# Nanobody variants against a DUF4160 domain-containing protein

Target, a DUF4160 domain-containing protein from Bacteroidota: MPTLKIIDSIKVDVYSREHPPPHFHAIYAEYEELIEIETLATYAGSLPRAQRNKVIEWAKTRQYFLMGNFNRLNPGL

Starting nanobody, numbered sequentially along the chain: QLQLVESGGGLVQAGGSMRLSCAASRNIIPPVMGWHRQAPGKQRELVAKIYGRRTDYADSVKGRFTISRDNTKNTVYLQMNSLKVEDTAVYYCAADGARTGEIYWGQGTQVTVSS

A model of the two together, with the target as the first chain:
């Protein structure tokens, strides 16, 4: 179950069979950005600035939640 | 389906520089992108990869080659400096789609370093 949150039509997903370092996906329309959980820096891709700001504001207080889900879905990383 | 389009190869003299580019399709953001090369009669080898803000290099190119990514264009670059005849090979862009375990390859671009 990859979607952890929907923020104003932005999907926040964490997947299994991923690569380190731990990251989540933020998906809005045709845009997708992969964001490193520990630093909230861009892993890959990009979102429009407004949507990225909403995601980061939400994520900055939930990094343990995101990391817990990443580790549950990617054991042994 | 992820598609990779390489550019930037050609002929260069030893000691010279060259930059390769590889654009990935915008439908999929691969977590890992990189470059491999295959010289005549040899096996394809990893040259450099980028994943998040991290990079890994083959020992033979450390200090001479730099991999970078422009996330707004979903494009990876390989800056090759201080080129040697031994760097002559077909260079392949590669991307790892993570969730499928599939590795996607570009068509390859020839880099020839003359003495």
């Amino acid at each position: 179950m990859p979607t952890l949150k929907i923020i104003d039509s932005i999907k926040v997903d964490v997947y299994s069979r991923e690569h380190p370092p731990p990251h989540f996906h933020a998906i809005y329309a045709e845009y997708e950005e992969l964001i490193e959980i520990e630093t909230l820096a861009t892993y890959a891709g990009s979102l429009p600035r407004a949507q990225r700001n909403k995601v980061i504001e939400w994520a900055k207080t939930r990094q343990y939640f995101l990391m817990g889900n990443f580790n549950r879905l990617n054991p042994g990383l | 389906q992820l598609q990779l389009v390489e550019s930037g190869g050609g002929l260069v003299q030893a000691g010279g520089s060259m930059r390769l580019s590889c654009a990935a399709s915008r439908n999929i953001i691969p977590p890992v992108m990189g470059w491999h090369r295959q010289a005549p009669g040899k096996q394809r080898e990893l040259v450099a990869k980028i994943y998040g803000r991290r990079t890994d290099y083959a020992d033979s190119v450390k200090g001479r080659f730099t991999i970078s990514r422009d996330n707004t264009k979903n494009t990876v670059y390989l800056q090759m400096n201080s080129l040697k005849v031994e760097d002559t090979a077909v260079y392949y862009c590669a991307a790892d789609g993570a969730r499928t375990g599939e590795i996607y390859w570009g068509q390859g671009t020839q880099v020839t370093v003359s003495s």

All structures and effects on binding were computed rather than measured, so they may be mistaken.

## G52->K

The starting nanobody was the first template. Its G52, in CDR2, lightly brushed target Y43. With lysine there, predicted binding was weaker, and the edit was dropped. The mutant could not be placed reliably on the target, perhaps because a long side chain needed room that glycine did not.

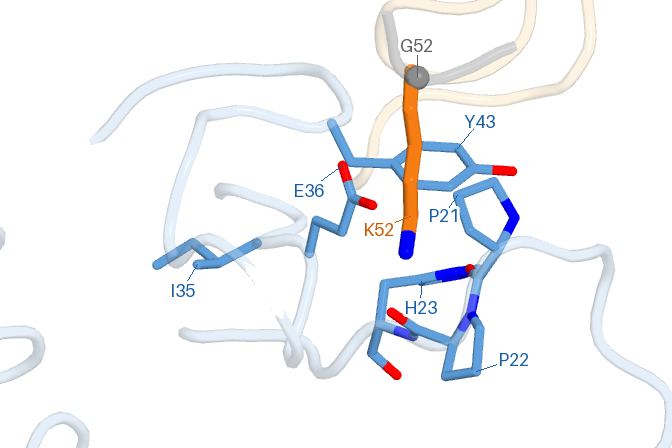
G52->K laid onto the template's pose near target P21, H23, E36 and Y43, with the old residue gray, the new one orange and target residues blue. Only one of the repeated predictions is pictured each time, with dashes for its possible hydrogen bonds; a bond that most other predictions lack is treated as absent in the text.

## I29->V and R54->N

In CDR1, I29 rested against target E32, L34, A44 and G45, while R54 in CDR2 lay against target P21 and formed a salt bridge with E36. The modelled interaction got stronger, and this mutant became the template.

V29 kept the same neighbors and added a backbone hydrogen bond to target E32. N54 lost the salt bridge and only grazed P21. Elsewhere, binder R69 met target A44, and binder R99 hydrogen-bonded to target Y15. Shorter side chains may have let the nanobody settle closer, but neither edit was tested alone.

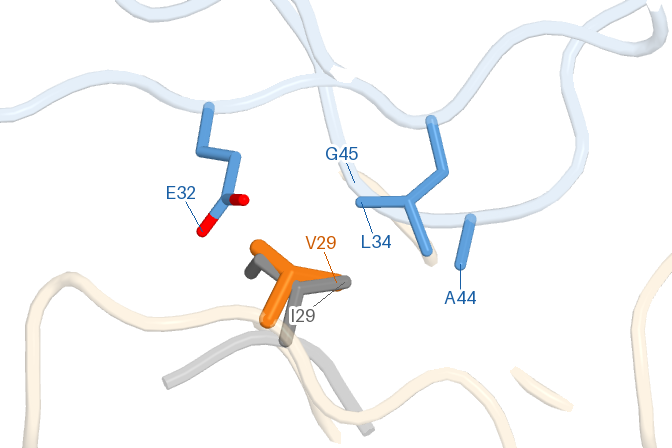
I29->V beside target E32, L34, A44 and G45.

## P30->F

P30 in CDR1 had only marginal contact with target A44. Phenylalanine was predicted to boost binding and was carried forward. F30 was just as peripheral, but neighboring P31 gained contact with target L34, while the V29 hydrogen bond and the R69 contact with A44 disappeared. Removing proline's backbone constraint may have let the loop reseat itself.

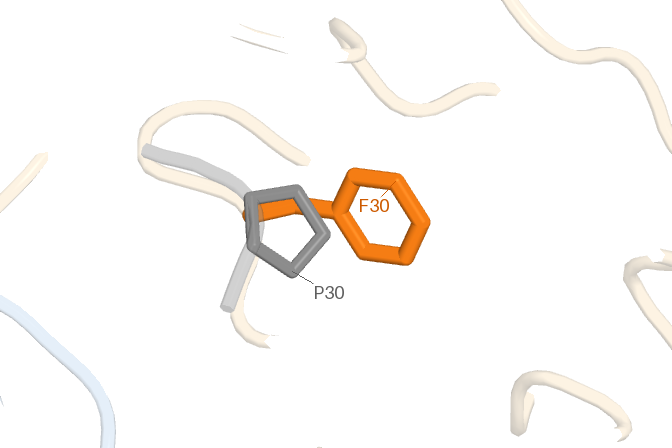
P30->F, with no target residue near enough to be drawn.

## F30->Y and G52->L

Binder F30 and G52 skimmed target A44 and Y43, respectively. Predicted binding was far weaker for this mutant, so the template stayed. No dependable pose emerged. Crowding by leucine would fit the earlier lysine result, although the added hydroxyl at position 30 could also have contributed.

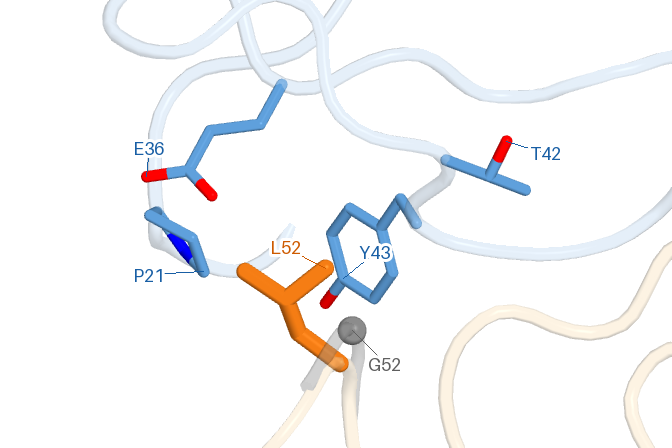
G52->L with target P21, E36, T42 and Y43.

## P31->M

The template's P31 sat against target L34. Replacing it with methionine made the modelled interaction much weaker, and proline was retained. The mutant's placement was too uncertain to assign contacts. Proline probably offered a compact nonpolar surface and a fixed bend in CDR1 that flexible methionine could not reproduce.

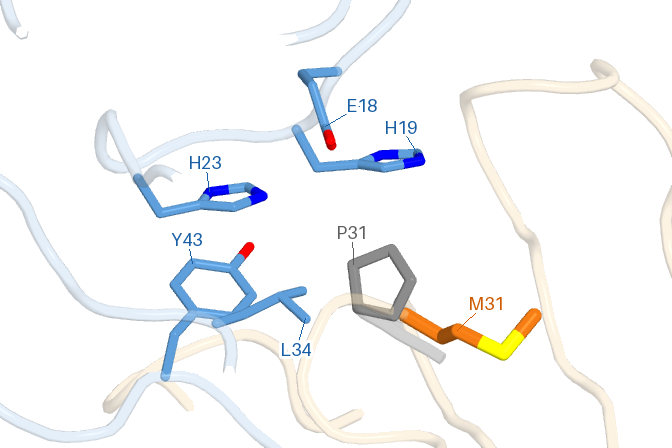
P31->M laid onto the template's pose, with target H19, H23, L34 and Y43.

## V29->T and G52->M

Binder V29 nestled among target E32, L34, A44 and G45, and binder G52 just reached target Y43. Together the edits were predicted to diminish binding sharply, and neither was kept. The complex had no reliable arrangement. A polar hydroxyl beside L34, extra bulk at position 52, or both could have been responsible.

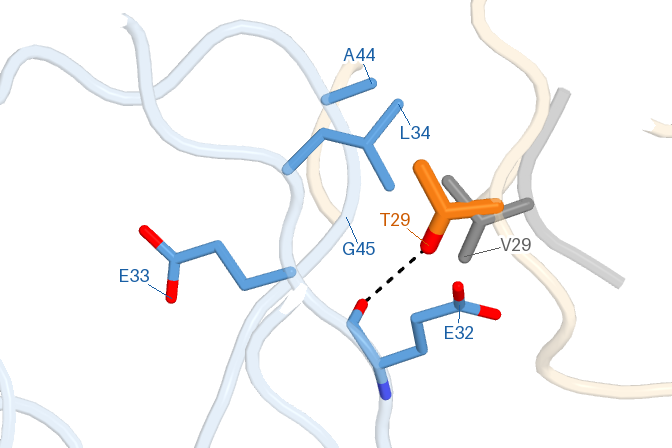
V29->T among target E32, E33, L34, A44 and G45.

## V32->H

V32 in CDR1 leaned on target H19. Histidine gave much weaker predicted binding, so valine stayed. Binder H32 still lay against H19, and the contacts alone did not explain the loss. A larger, polar ring may have fitted this spot less well than a small hydrophobic side chain.

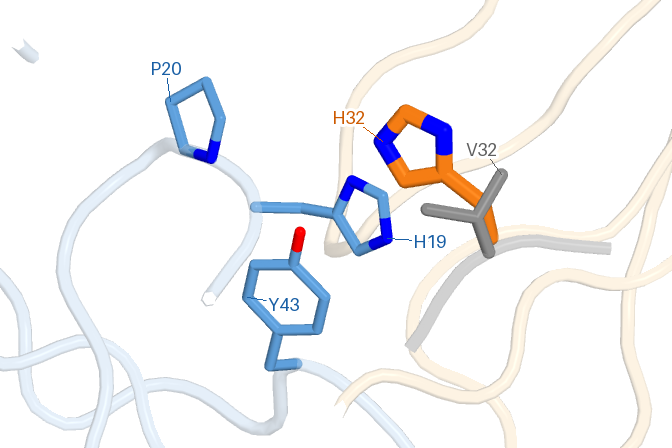
V32->H near target H19, P20 and Y43.

## D96->A

D96 in CDR3 touched target H19 and hydrogen-bonded to it. The modelled interaction got weaker with alanine, and the template was unchanged. A96 had no persistent target contact, although binder Y51 now rested on H19. That contact apparently did not make up for the carboxylate, a natural hydrogen-bond partner for histidine.

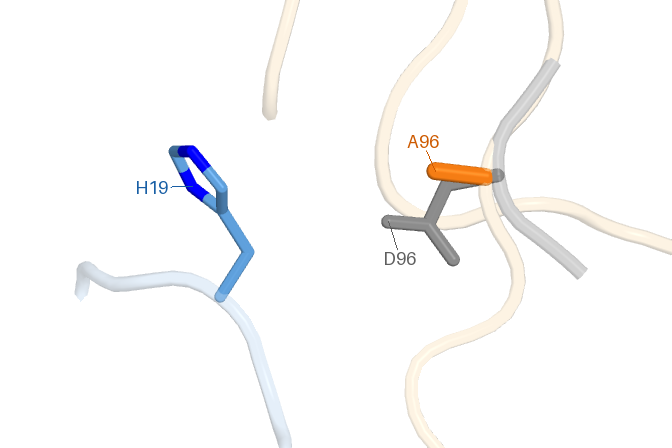
D96->A with target H19.

## V29->T and R53->T

Binder V29 contacted target E32, L34, A44 and G45. R53 in CDR2 formed a salt bridge with target E36 and lay against A41. Predicted binding became far weaker, and both edits were set aside. No trustworthy pose was obtained. Short, neutral threonine could not have kept the salt bridge, a plausible cost, but its effect was not separated from that of V29->T.

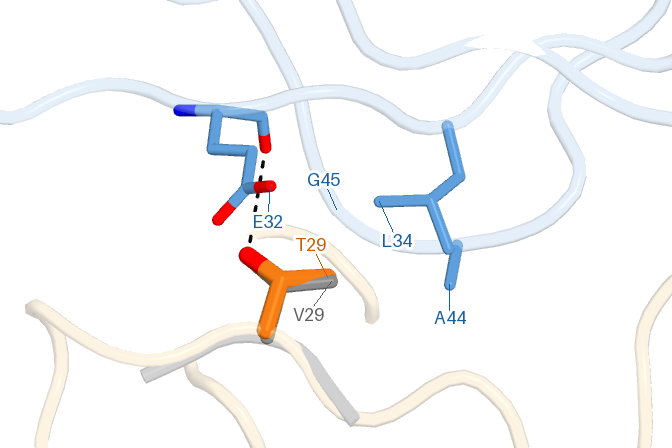
V29->T next to target E32, L34, A44 and G45.

## F30->M and R99->Y

Binder F30 grazed target A44, while R99 in CDR3 lay along target Y15 and made a salt bridge with E32. This pair was predicted to diminish binding greatly and was not adopted. M30 remained peripheral, and Y99 kept the Y15 contact without the salt bridge. Losing arginine's charge or flexibility may have mattered, as may a change in CDR1 shape.

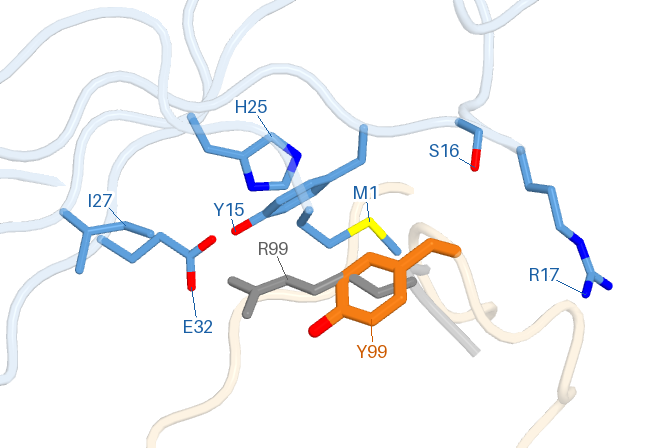
R99->Y with target Y15, S16, R17 and E32.

## P31->A and D96->Y

Binder P31 rested on target L34, and binder D96 held target H19 through a hydrogen bond. The mutant's modelled interaction was far weaker, leaving the template in place. Its pose was unresolved. Both positions had already been sensitive to single edits, so a looser CDR1 and the missing carboxylate may each have played a part.

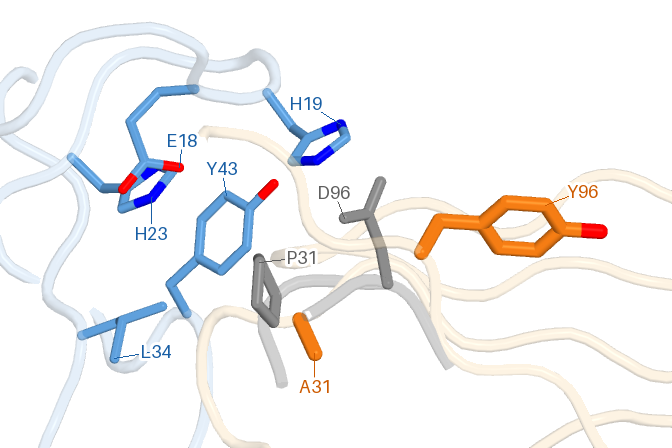
P31->A and D96->Y laid onto the template's pose, with target E18, H19, L34 and Y43.

## G52->V and N54->R

In CDR2, G52 and N54 made glancing contact with target Y43 and P21, respectively; the second edit restored the starting arginine. Predicted binding was much weaker, and the pair was discarded. Without a credible pose, it was unclear whether R54 regained its salt bridge. Branched valine may have crowded the loop against the target.

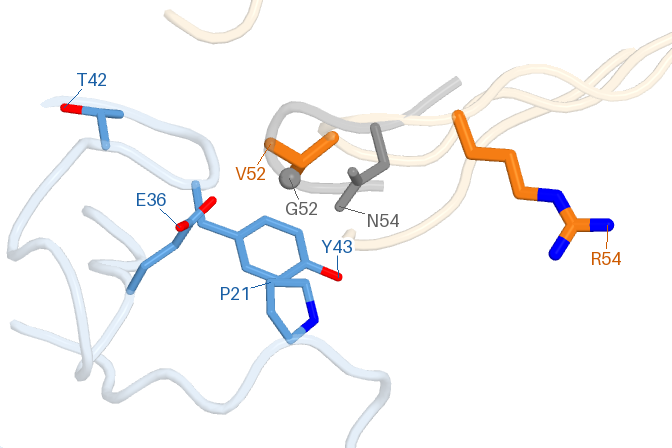
G52->V and N54->R near target P21, E36, T42 and Y43.

## G52->M

This mutant changed only binder G52, at the edge of target Y43. Methionine made the modelled interaction far weaker, so glycine remained. The nanobody again lacked a well-defined placement. The edit was thus damaging without V29->T, suggesting that even a flexible side chain was hard to accommodate here.

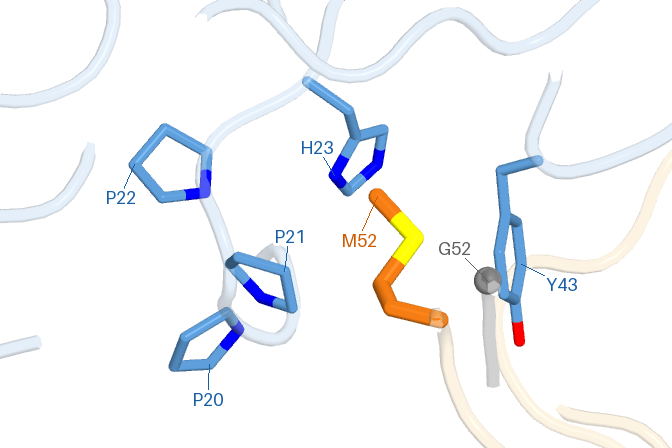
G52->M with target P20, P21, P22, H23 and Y43.

## G97->K and G101->P

In CDR3, G97 had no lasting target contact, and G101 brushed target R17. The two edits were predicted to boost binding, and both entered the template.

K97 only skimmed target R17 and H19, and P101 made no consistent contact. Between them, binder R99 gained a backbone-to-backbone hydrogen bond with target R17 and gave up its salt bridge with E32. Replacing two flexible glycines may have steadied the loop in a shape suited to backbone pairing, though the share of each edit was unknown.

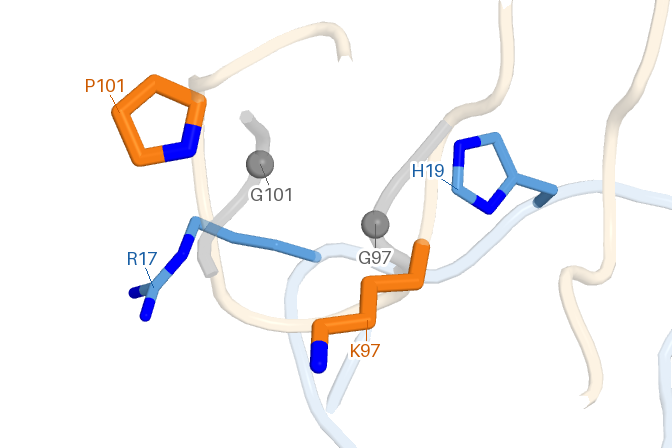
G97->K and G101->P with target R17 and H19.

## G52->V

Valine alone now replaced binder G52, which still lightly touched target Y43. Predicted binding was far weaker, and the edit was not kept. The mutant's contacts could not be assigned with confidence. As with lysine and methionine, the likely cause was a lack of space, or a CDR2 turn needing backbone angles that favor glycine.

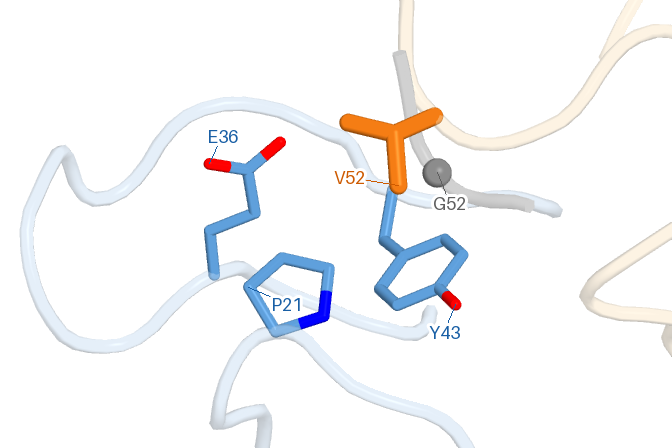
G52->V beside target P21, E36 and Y43.

## Y51->F and R99->Y

Y51 in CDR2 sat loosely by target P20, P21 and Y43. Binder R99 lay against target Y15 and made backbone hydrogen bonds with S16 and R17. The modelled interaction got much weaker, and the template was retained.

F51 still brushed P20 and Y43, while Y99 kept only its backbone pairing with R17. Binder R69 also lost a hydrogen bond to the target Y43 backbone. Both mutants carrying Y99 fared poorly, hinting that arginine suited this position better, but each included a second edit.

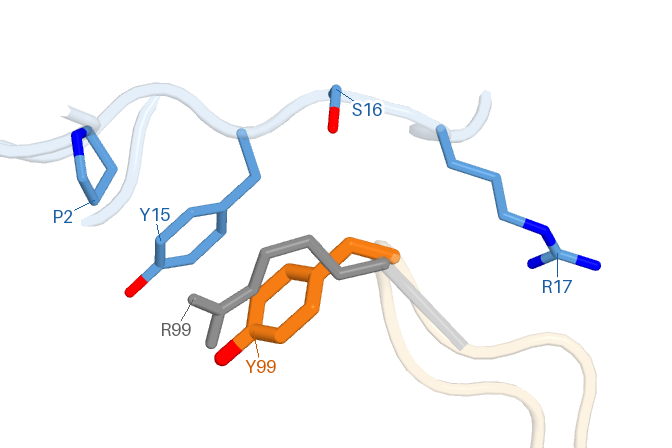
R99->Y near target P2, Y15, S16 and R17.

## F30->P and G52->V

Binder F30, marginally in contact with target A44, reverted to proline, and binder G52, next to target Y43, became valine. The combination was predicted to diminish binding severely and was dropped. It yielded no convincing pose. G52->V had caused a large loss alone, and undoing the favorable edit at position 30 probably added to it.

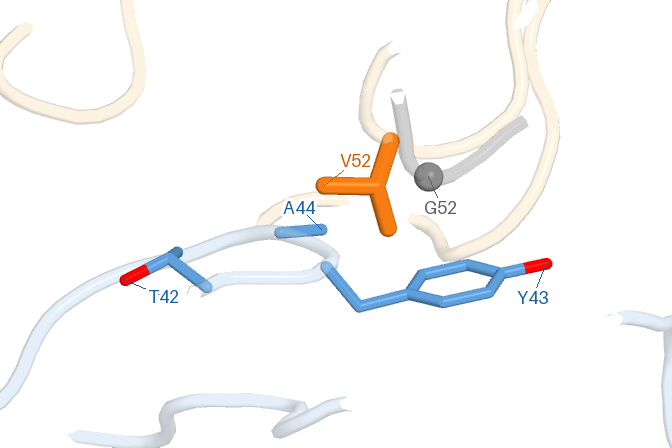
G52->V laid onto the template's pose, with target T42, Y43 and A44.

## I29->V, P30->F, R54->N, G97->K and G101->P combined

The best design carried these five edits. Its predicted binding was far stronger than that of the starting nanobody, and its interface was modelled with confidence.

Final nanobody: QLQLVESGGGLVQAGGSMRLSCAASRNIVFPVMGWHRQAPGKQRELVAKIYGRNTDYADSVKGRFTISRDNTKNTVYLQMNSLKVEDTAVYYCAADKARTPEIYWGQGTQVTVSS

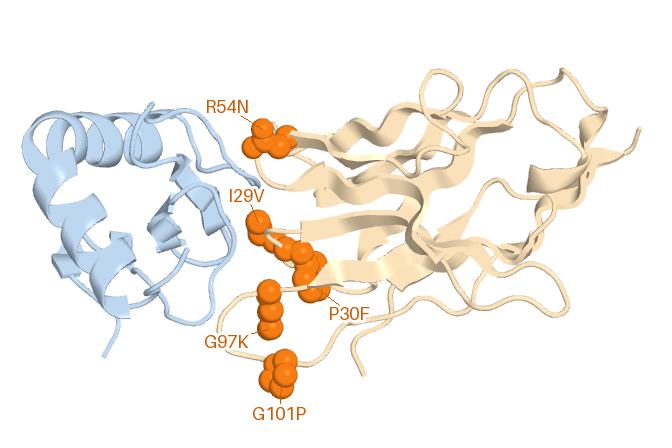
The final complex, with the target pale blue, the nanobody pale orange and side chains that differ from the start as orange spheres.

## What the predictions favored

The predictions favored compact nonpolar side chains in CDR1: V29 against target E32, L34, A44 and G45, P31 against target H19, L34 and Y43, and V32 against H19. That histidine was also best served by a hydrogen-bond partner, binder D96.

In CDR2, R53 supplied a positive charge for target E36, while a second arginine at position 54 was dispensable. In CDR3, A98 rested on target Y15 and E18, and R99 lay against Y15 while pairing with the S16 and R17 backbone. Framework R69 and N71 hydrogen-bonded to the target backbone at Y43 and G45, respectively, though neither was varied. Binder F30, K97 and P101 made little or no contact, so any benefit from them probably came through loop shape.

The clearest change to avoid was replacing glycine at binder position 52, followed by larger residues at 31 or 32 and removal of the D96 carboxylate. Threonine at 29 or 53 and tyrosine at 99 also looked unfavorable, though only on the evidence of paired edits.